Fitting a nanobody to a PRC-barrel domain

A proline lies at the center of this site on a PRC-barrel domain-containing protein from Erythrobacteraceae. Its ring sits in a strand, with a glycine, a phenylalanine and a methionine nearby and charged side chains around the edges. The binder is a nanobody. All structures and binding effects described here come from computation, not from measurement.

Target sequence: MTDTHDRFDELEDLGHWQLVNHEQDIRGFPVMDQTGKSYGTIKDLLVDKTKEHVAAVRLDDGRMVAASNLEIRNREVIYHNDGAASRMDYARVRRPD

Starting nanobody: QVQLQESGGGLVQPGGSLRLSCAASGFTISDVVMGWFRQAPGKEREFVAASIPSRDFTNYADSVKGRFTISTDNAKNTVYLQMNSLNSGDTAVYYCAASKSYRISIYYAENYDYWGQGTQVTVSS

The two are predicted to dock like this:
């Protein structure tokens, strides 16, 4: 039985977890709001260790944003406060051992 | 055709101030990621600050927050870095950089498409 306390952790704090596809690493990306103005900068990725995917992002100002609220467009990342236009299991993670 | 030219470097005493300029040609600075990086001898280029002027976006490395300010003059197509409270750890060549894409990690030098030649900042010992 896994305790619920250990289900979620930030990727920077997980020494042996990694993104399956490193090209999906959006840490450091600017995020815009729906008006095109700065919403923040992505600092870290919150990993759901049970489902083995990224569930949320941590912004530089400390806010957590669910992956489902982000739209990744051709040129920019956009925050949608009422849900993203398109959400998918954004990024898979794995524990190599 | 795209060119970035830094200026304003020099020798300064600890606690002093300098303002760096980065004049851009071949593109308009308002709608790109404009970044400042620095490189001390024997070290990798490290992120200092970034701006997307049209988006009110700014970001600073933790080591310079509160001391450095990035700003722009759209009429001169120029980005500035105001550096206050300088210390010996700020000694480096400072580079201006630009990326047309916002879908990048702003912290990594390899994500920027265009680079200036650099300007030397030396904080006296």
């Amino acid at each position: 039985m896994t305790d619920t306390h250990d289900r979620f952790d930030e990727l920077e704090d997980l020494g042996h977890w990694q993104l399956v596809n490193h090209e999906q690493d959006i840490r450091g990306f600017p995020v815009m709001d729906q008006t095109g103005k700065s919403y923040g900068t992505i600092k870290d990725l919150l990993v759901d260790k049970t489902k083995e995917h990224v569930a949320a992002v941590r912004l530089d100002d400390g806010r957590m944003v669910a992956a489902s609220n982000l739209e990744i467009r051709n040129r920019e990342v956009i925050y949608h406060n009422d849900g993203a236009a398109s959400r998918m299991d954004y990024a898979r993670v794995r524990r190599p051992d | 055709q795209v060119q970035l030219q830094e200026s304003g470097g020099g020798l300064v005493q600890p606690g002093g101030s300098l303002r760096l300029s980065c004049a851009a040609s071949g593109f308009t600075i308002s709608d790109v990621v404009m970044g400042w990086f620095r490189q001390a001898p024997g070290k990798e280029r490290e992120f200092v600050a970034a701006s997307i002027p049209s988006r009110d976006f700014t970001n600073y490395a933790d080591s310079v927050k509160g001391r450095f300010t990035i700003s722009t003059d759209n009429a001169k197509n120029t980005v500035y870095l105001q550096m206050n409270s300088l210390n010996s750890g700020d000694t480096a060549v400072y580079y201006c950089a630009a990326s047309k894409s916002y879908r990048i990690s702003i912290y990594y030098a390899e994500n920027y498409d265009y680079w200036g030649q650099g300007t030397q900042v030396t904080v006296s010992s």

Residues are numbered sequentially along each chain, not by an antibody scheme. The nanobody engages the site through CDR2 and CDR3, both of which reach the target's Pro30. Each design is compared with the parent sequence, the best one so far. Swapped residues always belong to the binder, and the partners they contact belong to the target.

The first design is Lys100→Arg + Ile106→Leu, in CDR3. Lys100 has no stable partner, while Ile106 rests on Pro30 and forms a backbone-to-backbone hydrogen bond with Gly28. The result is probably a much worse binder. No reliable complex emerges. Leucine branches farther from the backbone than isoleucine and may fit the proline poorly, though Arg100 could also be responsible.

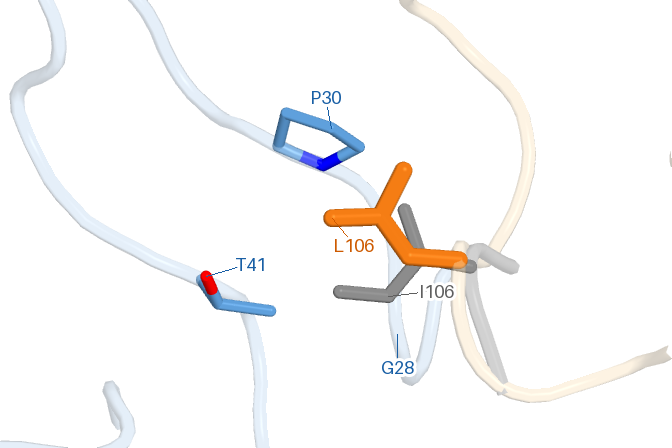
Ile106→Leu, overlaid on the parent pose near Gly28, Pro30 and Thr41, with the old side chain gray, the new one orange and target residues blue. These views use one predicted model apiece and draw its polar contacts as dashes; some don't hold up in repeat predictions, and the text doesn't count them.

Next comes Ile52→Val + Arg103→Lys. Ile52, in CDR2, touches Pro30, and Arg103, in CDR3, lies against Arg75 and Glu76. According to the prediction, the pair makes the binder no better or worse at holding the target. The shorter valine loses Pro30, while lysine keeps both neighbors and forms a salt bridge with Glu76. The effects may cancel, or both may be small. The parent sequence stays.

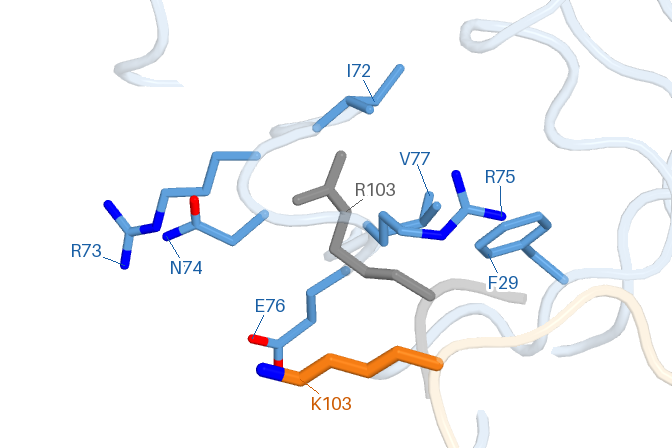
Arg103→Lys beside the target's Phe29, Ile72, Arg75 and Glu76.

Phe57→Leu + Arg103→Lys combines the same lysine with a change to the CDR2 ring that covers Pro30, Ser38 and Thr41. This is likely a far poorer binder than the parent sequence, and it has no dependable pose. Since Lys103 is tolerated in the previous design, suspicion falls on Leu57, which lacks a flat face to set against proline.

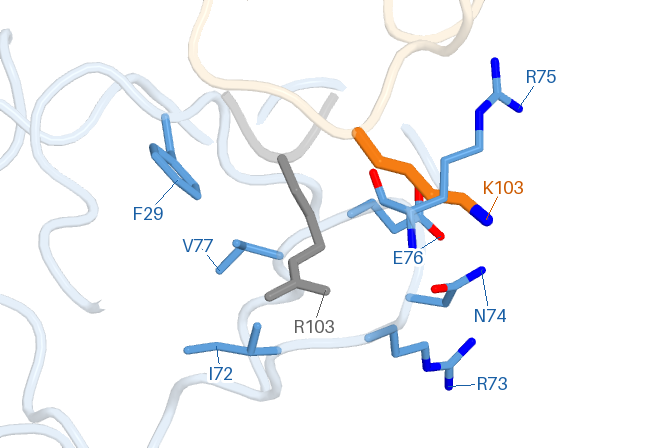
Arg103→Lys, overlaid on the parent pose near Arg75 and Glu76.

Asp56→Trp + Phe57→Tyr alters the same ring and its neighbor, an aspartate that forms a salt bridge with Lys37. The pair appears severely detrimental to binding, and the modelled complex is uncertain. Tryptophan cannot supply the negative charge, and tyrosine's hydroxyl may crowd the target surface.

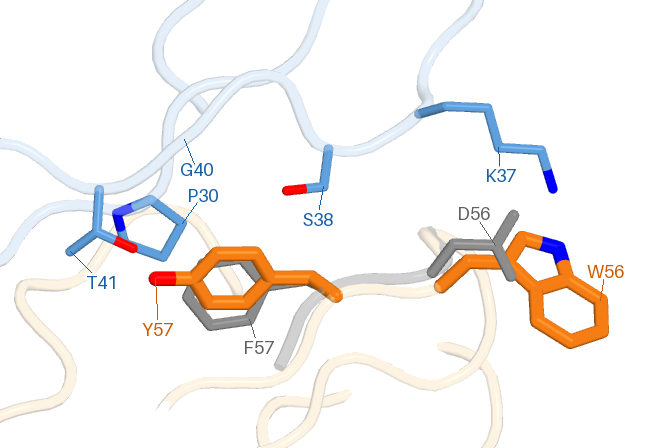
Asp56→Trp + Phe57→Tyr, overlaid on the parent pose near Pro30, Lys37, Ser38 and Thr41.

In Lys100→Ala + Ile104→Leu, the lysine has no lasting contact and the isoleucine only grazes Gly28, Phe29 and Pro30. This is probably a much worse binder. Leu104 grazes the same residues, the backbone of Ala100 hydrogen-bonds to Arg75, and the binder's Ser105 loses touch with Phe29. These small changes hardly explain so large a drop.

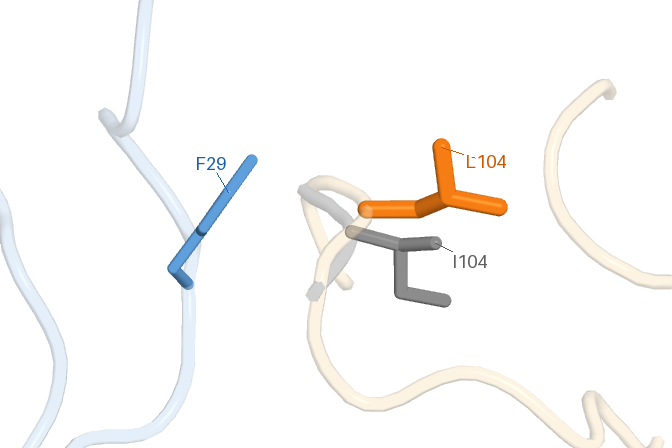
Ile104→Leu beside the target's Phe29.

Ser101→Asp + Ser105→Ile replaces two CDR3 serines. Ser101 has no regular partner, whereas Ser105 hydrogen-bonds to the backbone of Arg27 and sits against Gly28 and Phe29. The prediction makes this binder far worse at holding the target, with no trustworthy pose. Isoleucine's side chain cannot form that hydrogen bond, and the added charge at 101 may also cost something.

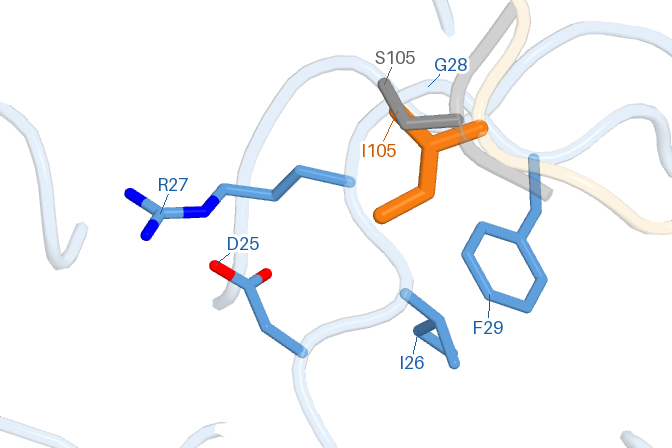
Ser105→Ile, overlaid on the parent pose near Arg27, Gly28 and Phe29.

Asp31→Ile + Ser54→Asn changes a CDR1 residue with no steady contact and a CDR2 residue whose backbone hydrogen-bonds to Lys37. The design is likely much poorer than the parent sequence and cannot be placed with confidence. Asparagine could keep a backbone bond, so the contacts offer no clear cause.

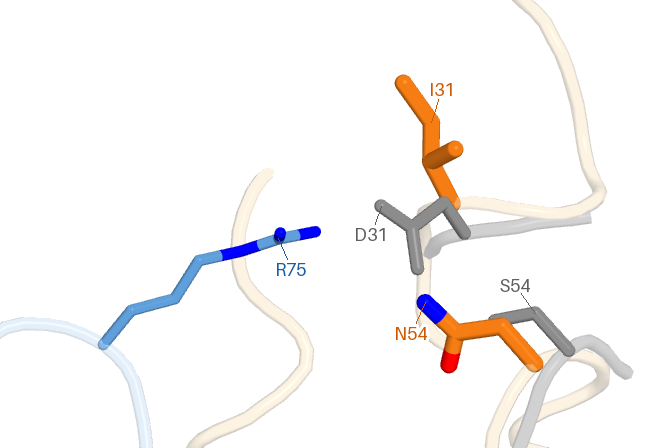
Asp31→Ile + Ser54→Asn, overlaid on the parent pose, with the target's Arg75 drawn.

Tyr102→Ala + Ile106→Gly trims two CDR3 side chains. Tyr102 lies on Met32 and Glu76, and Ile106 on Pro30. The trimming appears highly detrimental to binding, and no convincing complex forms. Both swaps remove packing surface, and glycine may also loosen the backbone that pairs with Gly28.

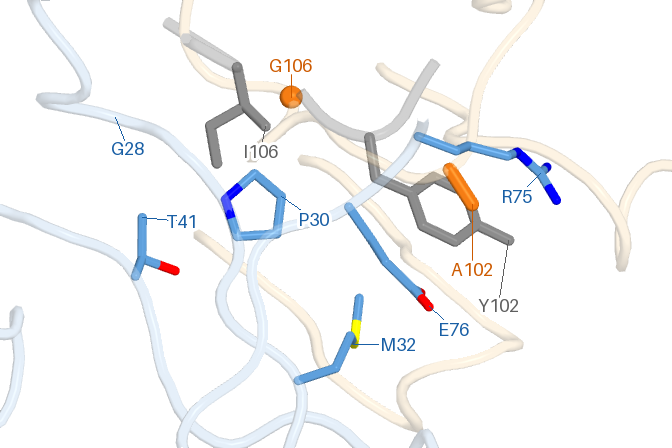
Tyr102→Ala + Ile106→Gly, overlaid on the parent pose near Gly28, Pro30, Met32 and Glu76.

Asp31→Val + Ile52→Ser again replaces the unpartnered aspartate, now together with the isoleucine on Pro30. The outcome is probably a far worse binder, without a settled pose. Serine may be too small and polar where valine is tolerated. Alternatively, Asp31 may matter indirectly, since both designs lacking it fare badly.

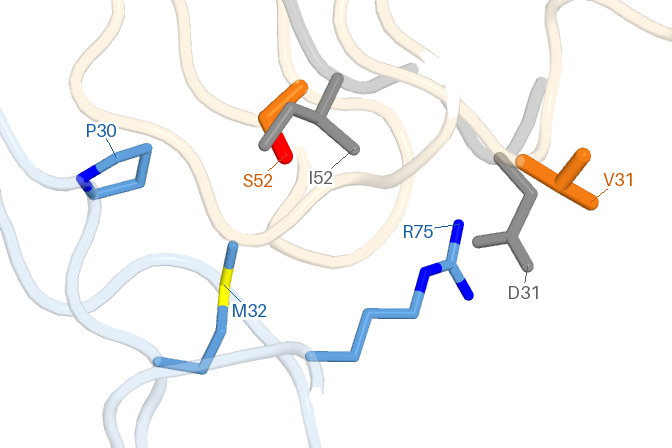
Asp31→Val + Ile52→Ser, overlaid on the parent pose near Pro30, Met32 and Arg75.

Arg103→Leu + Ile104→Met changes the arginine lying on Arg75 and Glu76 and the isoleucine skimming Gly28 through Pro30. According to the prediction, the pair makes the binder better at holding the target. Leu103 keeps both packing partners and adds a hydrogen bond from its backbone to Arg75, while Met104 brushes the same strand and also Arg75. Removing a positive charge beside Arg75 plausibly helps, though the two swaps cannot be separated. This design becomes the parent sequence.

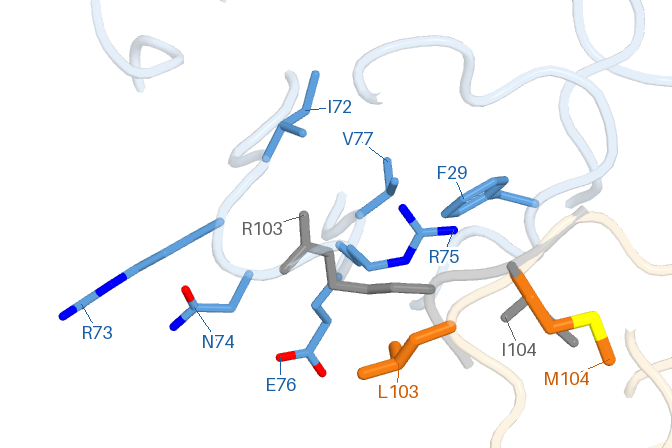
Arg103→Leu + Ile104→Met beside the target's Phe29, Ile72, Arg75 and Glu76.

Ser54→Asn + Ser105→Asn replaces the serines that hydrogen-bond to Lys37 and to the backbone of Arg27. This is likely a better binder than the parent sequence. Both bonds survive, and Asn105 still touches Gly28, although it leaves Phe29 and the binder's Phe57 leaves Thr41. Asparagine preserves the polar character of both positions, but the contacts do not explain the gain. The tolerance of Asn54 here points to Ile31 as the earlier problem. Both swaps join the parent sequence.

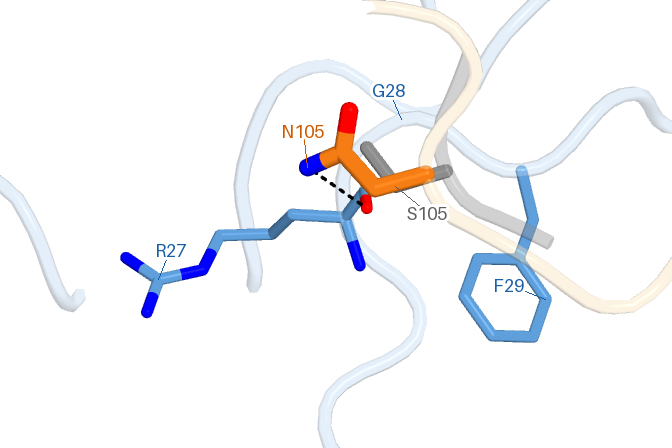
Ser105→Asn beside the target's Arg27, Gly28 and Phe29.

Phe57→Tyr + Asn59→Lys alters the ring on Pro30 and Ser38 and the CDR2 amide that hydrogen-bonds to Thr41 and Asp60. The combination appears strongly detrimental to binding, leaving no reliable pose. Lysine might seem suited to Asp60, but it is longer than asparagine and cannot accept a hydrogen bond. Tyr57, present in an earlier poor design, is also suspect.

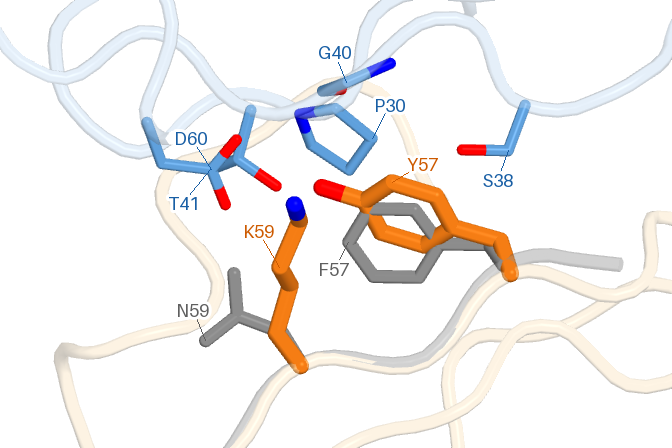
Phe57→Tyr + Asn59→Lys, overlaid on the parent pose near Pro30, Ser38, Thr41 and Asp60.

In Val32→Ile + Ile106→Met, the CDR1 valine has no stable partner, while Ile106 pairs with Gly28 and now touches both Pro30 and Thr41. This is probably a much worse binder, and its placement is uncertain. Flexible methionine may not reproduce isoleucine's compact shape, or the extra bulk at 32 may disturb the binder's loops.

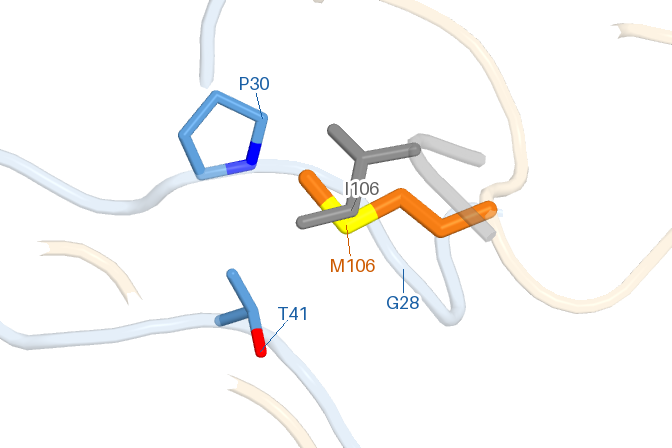
Ile106→Met near the target's Gly28, Pro30 and Thr41.

Arg55→Asp + Leu103→Trp changes two well-connected residues. Arg55, in CDR2, lies on Met32, hydrogen-bonds to the backbone of Gly36, pairs backbones with Ser38 and now forms a salt bridge with Glu76. Leu103 now nestles among Phe29, Ile72, Arg75 and Glu76. The prediction leaves the binder far worse at holding the target, with no credible pose. Aspartate would repel Glu76, and tryptophan may overfill the space around leucine.

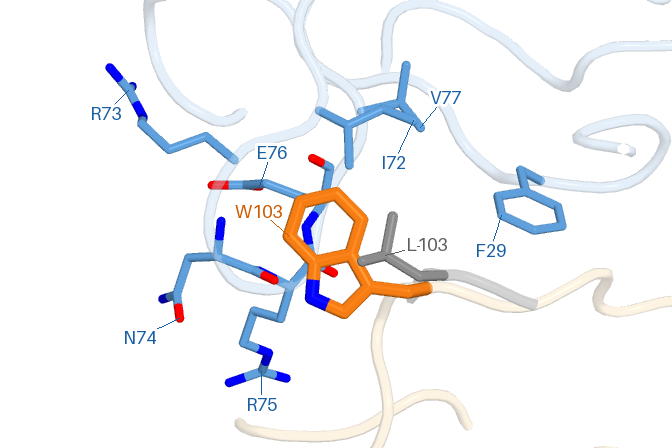
Leu103→Trp, overlaid on the parent pose near Phe29, Ile72, Arg75 and Glu76.

Arg55→Lys + Lys100→Tyr changes the same arginine and a lysine whose backbone now hydrogen-bonds to Arg75. It is likely a poorer binder than the parent sequence. Tyr100 keeps the backbone bond, and Lys55 keeps Met32, Ser38 and Glu76 but loses Gly36. Arginine's broad guanidinium group can serve several partners at once, which may account for the difference, although tyrosine could contribute.

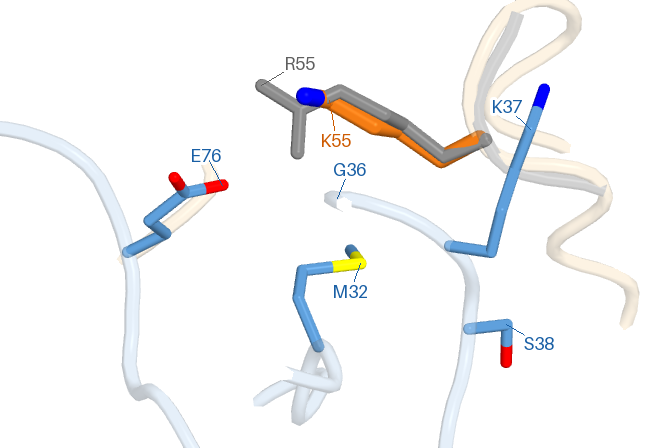
Arg55→Lys among the target's Met32, Gly36, Ser38 and Glu76.

Arg55→Gln + Asn59→Phe replaces the residue linking Gly36 and Glu76 and the one bonded to Thr41 and Asp60. The pair appears very detrimental to binding, and no dependable complex results. Glutamine gives up the salt bridge and phenylalanine has no polar group, so both ends of the CDR2 contact probably suffer.

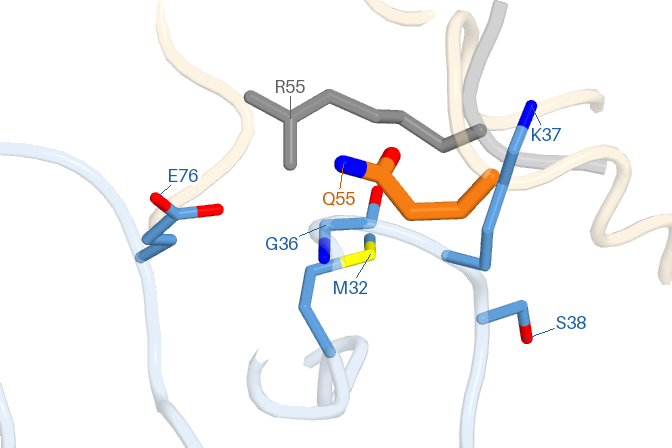
Arg55→Gln, overlaid on the parent pose near Met32, Gly36, Ser38 and Glu76.

Asp31→Gln + Ile106→Arg revisits the unpartnered CDR1 aspartate and the isoleucine on Pro30 and Thr41. This is probably a far worse binder, lacking a defined pose. A long, charged side chain seems ill suited to the proline's nonpolar face, but the loss of Asp31 again clouds the cause.

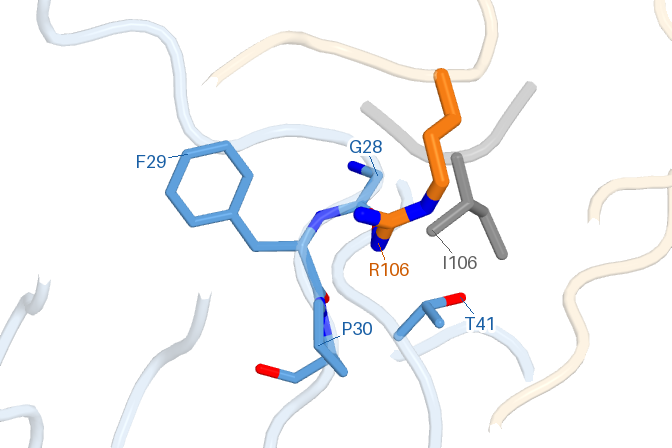
Ile106→Arg near the target's Gly28, Phe29, Pro30 and Thr41.

Leu103→Arg + Met104→Leu restores the original arginine at the position touching Phe29, Ile72, Arg75 and Glu76, and replaces the methionine that skims Gly28 through Pro30. According to the prediction, the binder becomes much worse at holding the target. The pose shifts, and Arg103 gains a salt bridge with Glu76 but loses Phe29 and Ile72, suggesting that nonpolar packing is worth more here. Leu104 contacts the target as lightly as methionine does, yet it appears in both this and an earlier poor design and may share the blame.

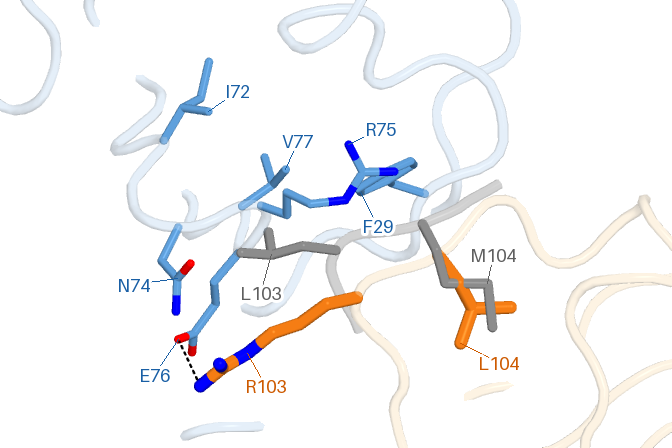
Leu103→Arg + Met104→Leu beside the target's Phe29, Ile72, Arg75 and Glu76.

Lys100→Asp + Asn105→Asp puts acids in place of the lysine whose backbone meets Arg75 and the asparagine on Arg27 and Gly28. The design is likely far poorer than the parent sequence, with no reliable pose. Aspartate's side chain cannot donate a hydrogen bond to a backbone carbonyl, as serine and asparagine can. The charge reversal at 100 may add to the damage.

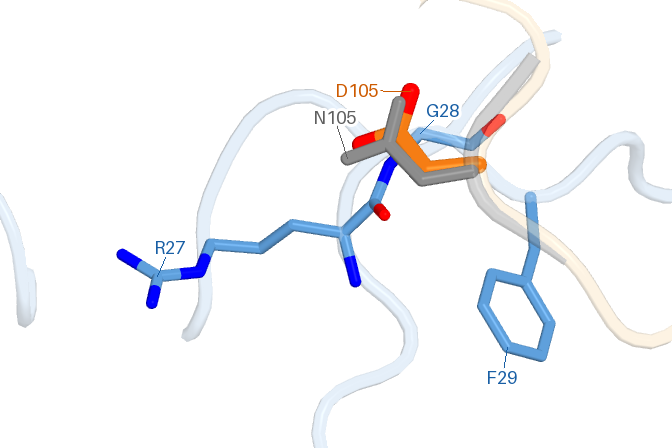
Asn105→Asp, overlaid on the parent pose near Arg27, Gly28 and Phe29.

The best design overall carries Ser54→Asn + Arg103→Leu + Ile104→Met + Ser105→Asn. It is predicted to bind far better than the starting nanobody, with moderate confidence in the modelled interface.

Final nanobody: QVQLQESGGGLVQPGGSLRLSCAASGFTISDVVMGWFRQAPGKEREFVAASIPNRDFTNYADSVKGRFTISTDNAKNTVYLQMNSLNSGDTAVYYCAASKSYLMNIYYAENYDYWGQGTQVTVSS

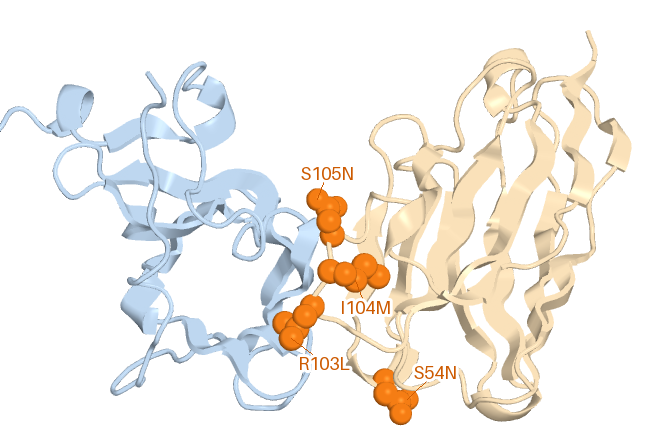
The final complex, with the target pale blue, the binder pale orange and the side chains that differ from the start as orange spheres.

The predictions favor a binder that covers the target's Pro30 with closely fitted nonpolar side chains: Phe57 and Ile106, assisted by Ile52, where valine is tolerated. Beside them, the binder's Tyr102 covers Met32, and Leu103 packs between Phe29, Ile72 and Arg75, with methionine favored next door at 104. Around this core, the target appears to want arginine at binder position 55 for Gly36 and Glu76, an acid at 56 for Lys37, an amide at 59 for Thr41 and Asp60, and a small, neutral hydrogen-bond donor at 105 for the Arg27 backbone. Backbone pairing with the target's Gly28 and Ser38 completes the interface.

The predictions argue against replacing the binder's Phe57 or Ile106, even conservatively, and against leucine at 104, a nonpolar or acidic residue at 105, or losing the positive charge at 55. They also counsel caution with Asp31 and Lys100, since every design replacing either fares worse although neither side chain has a steady partner. Because all swaps come in pairs, each preference remains an inference.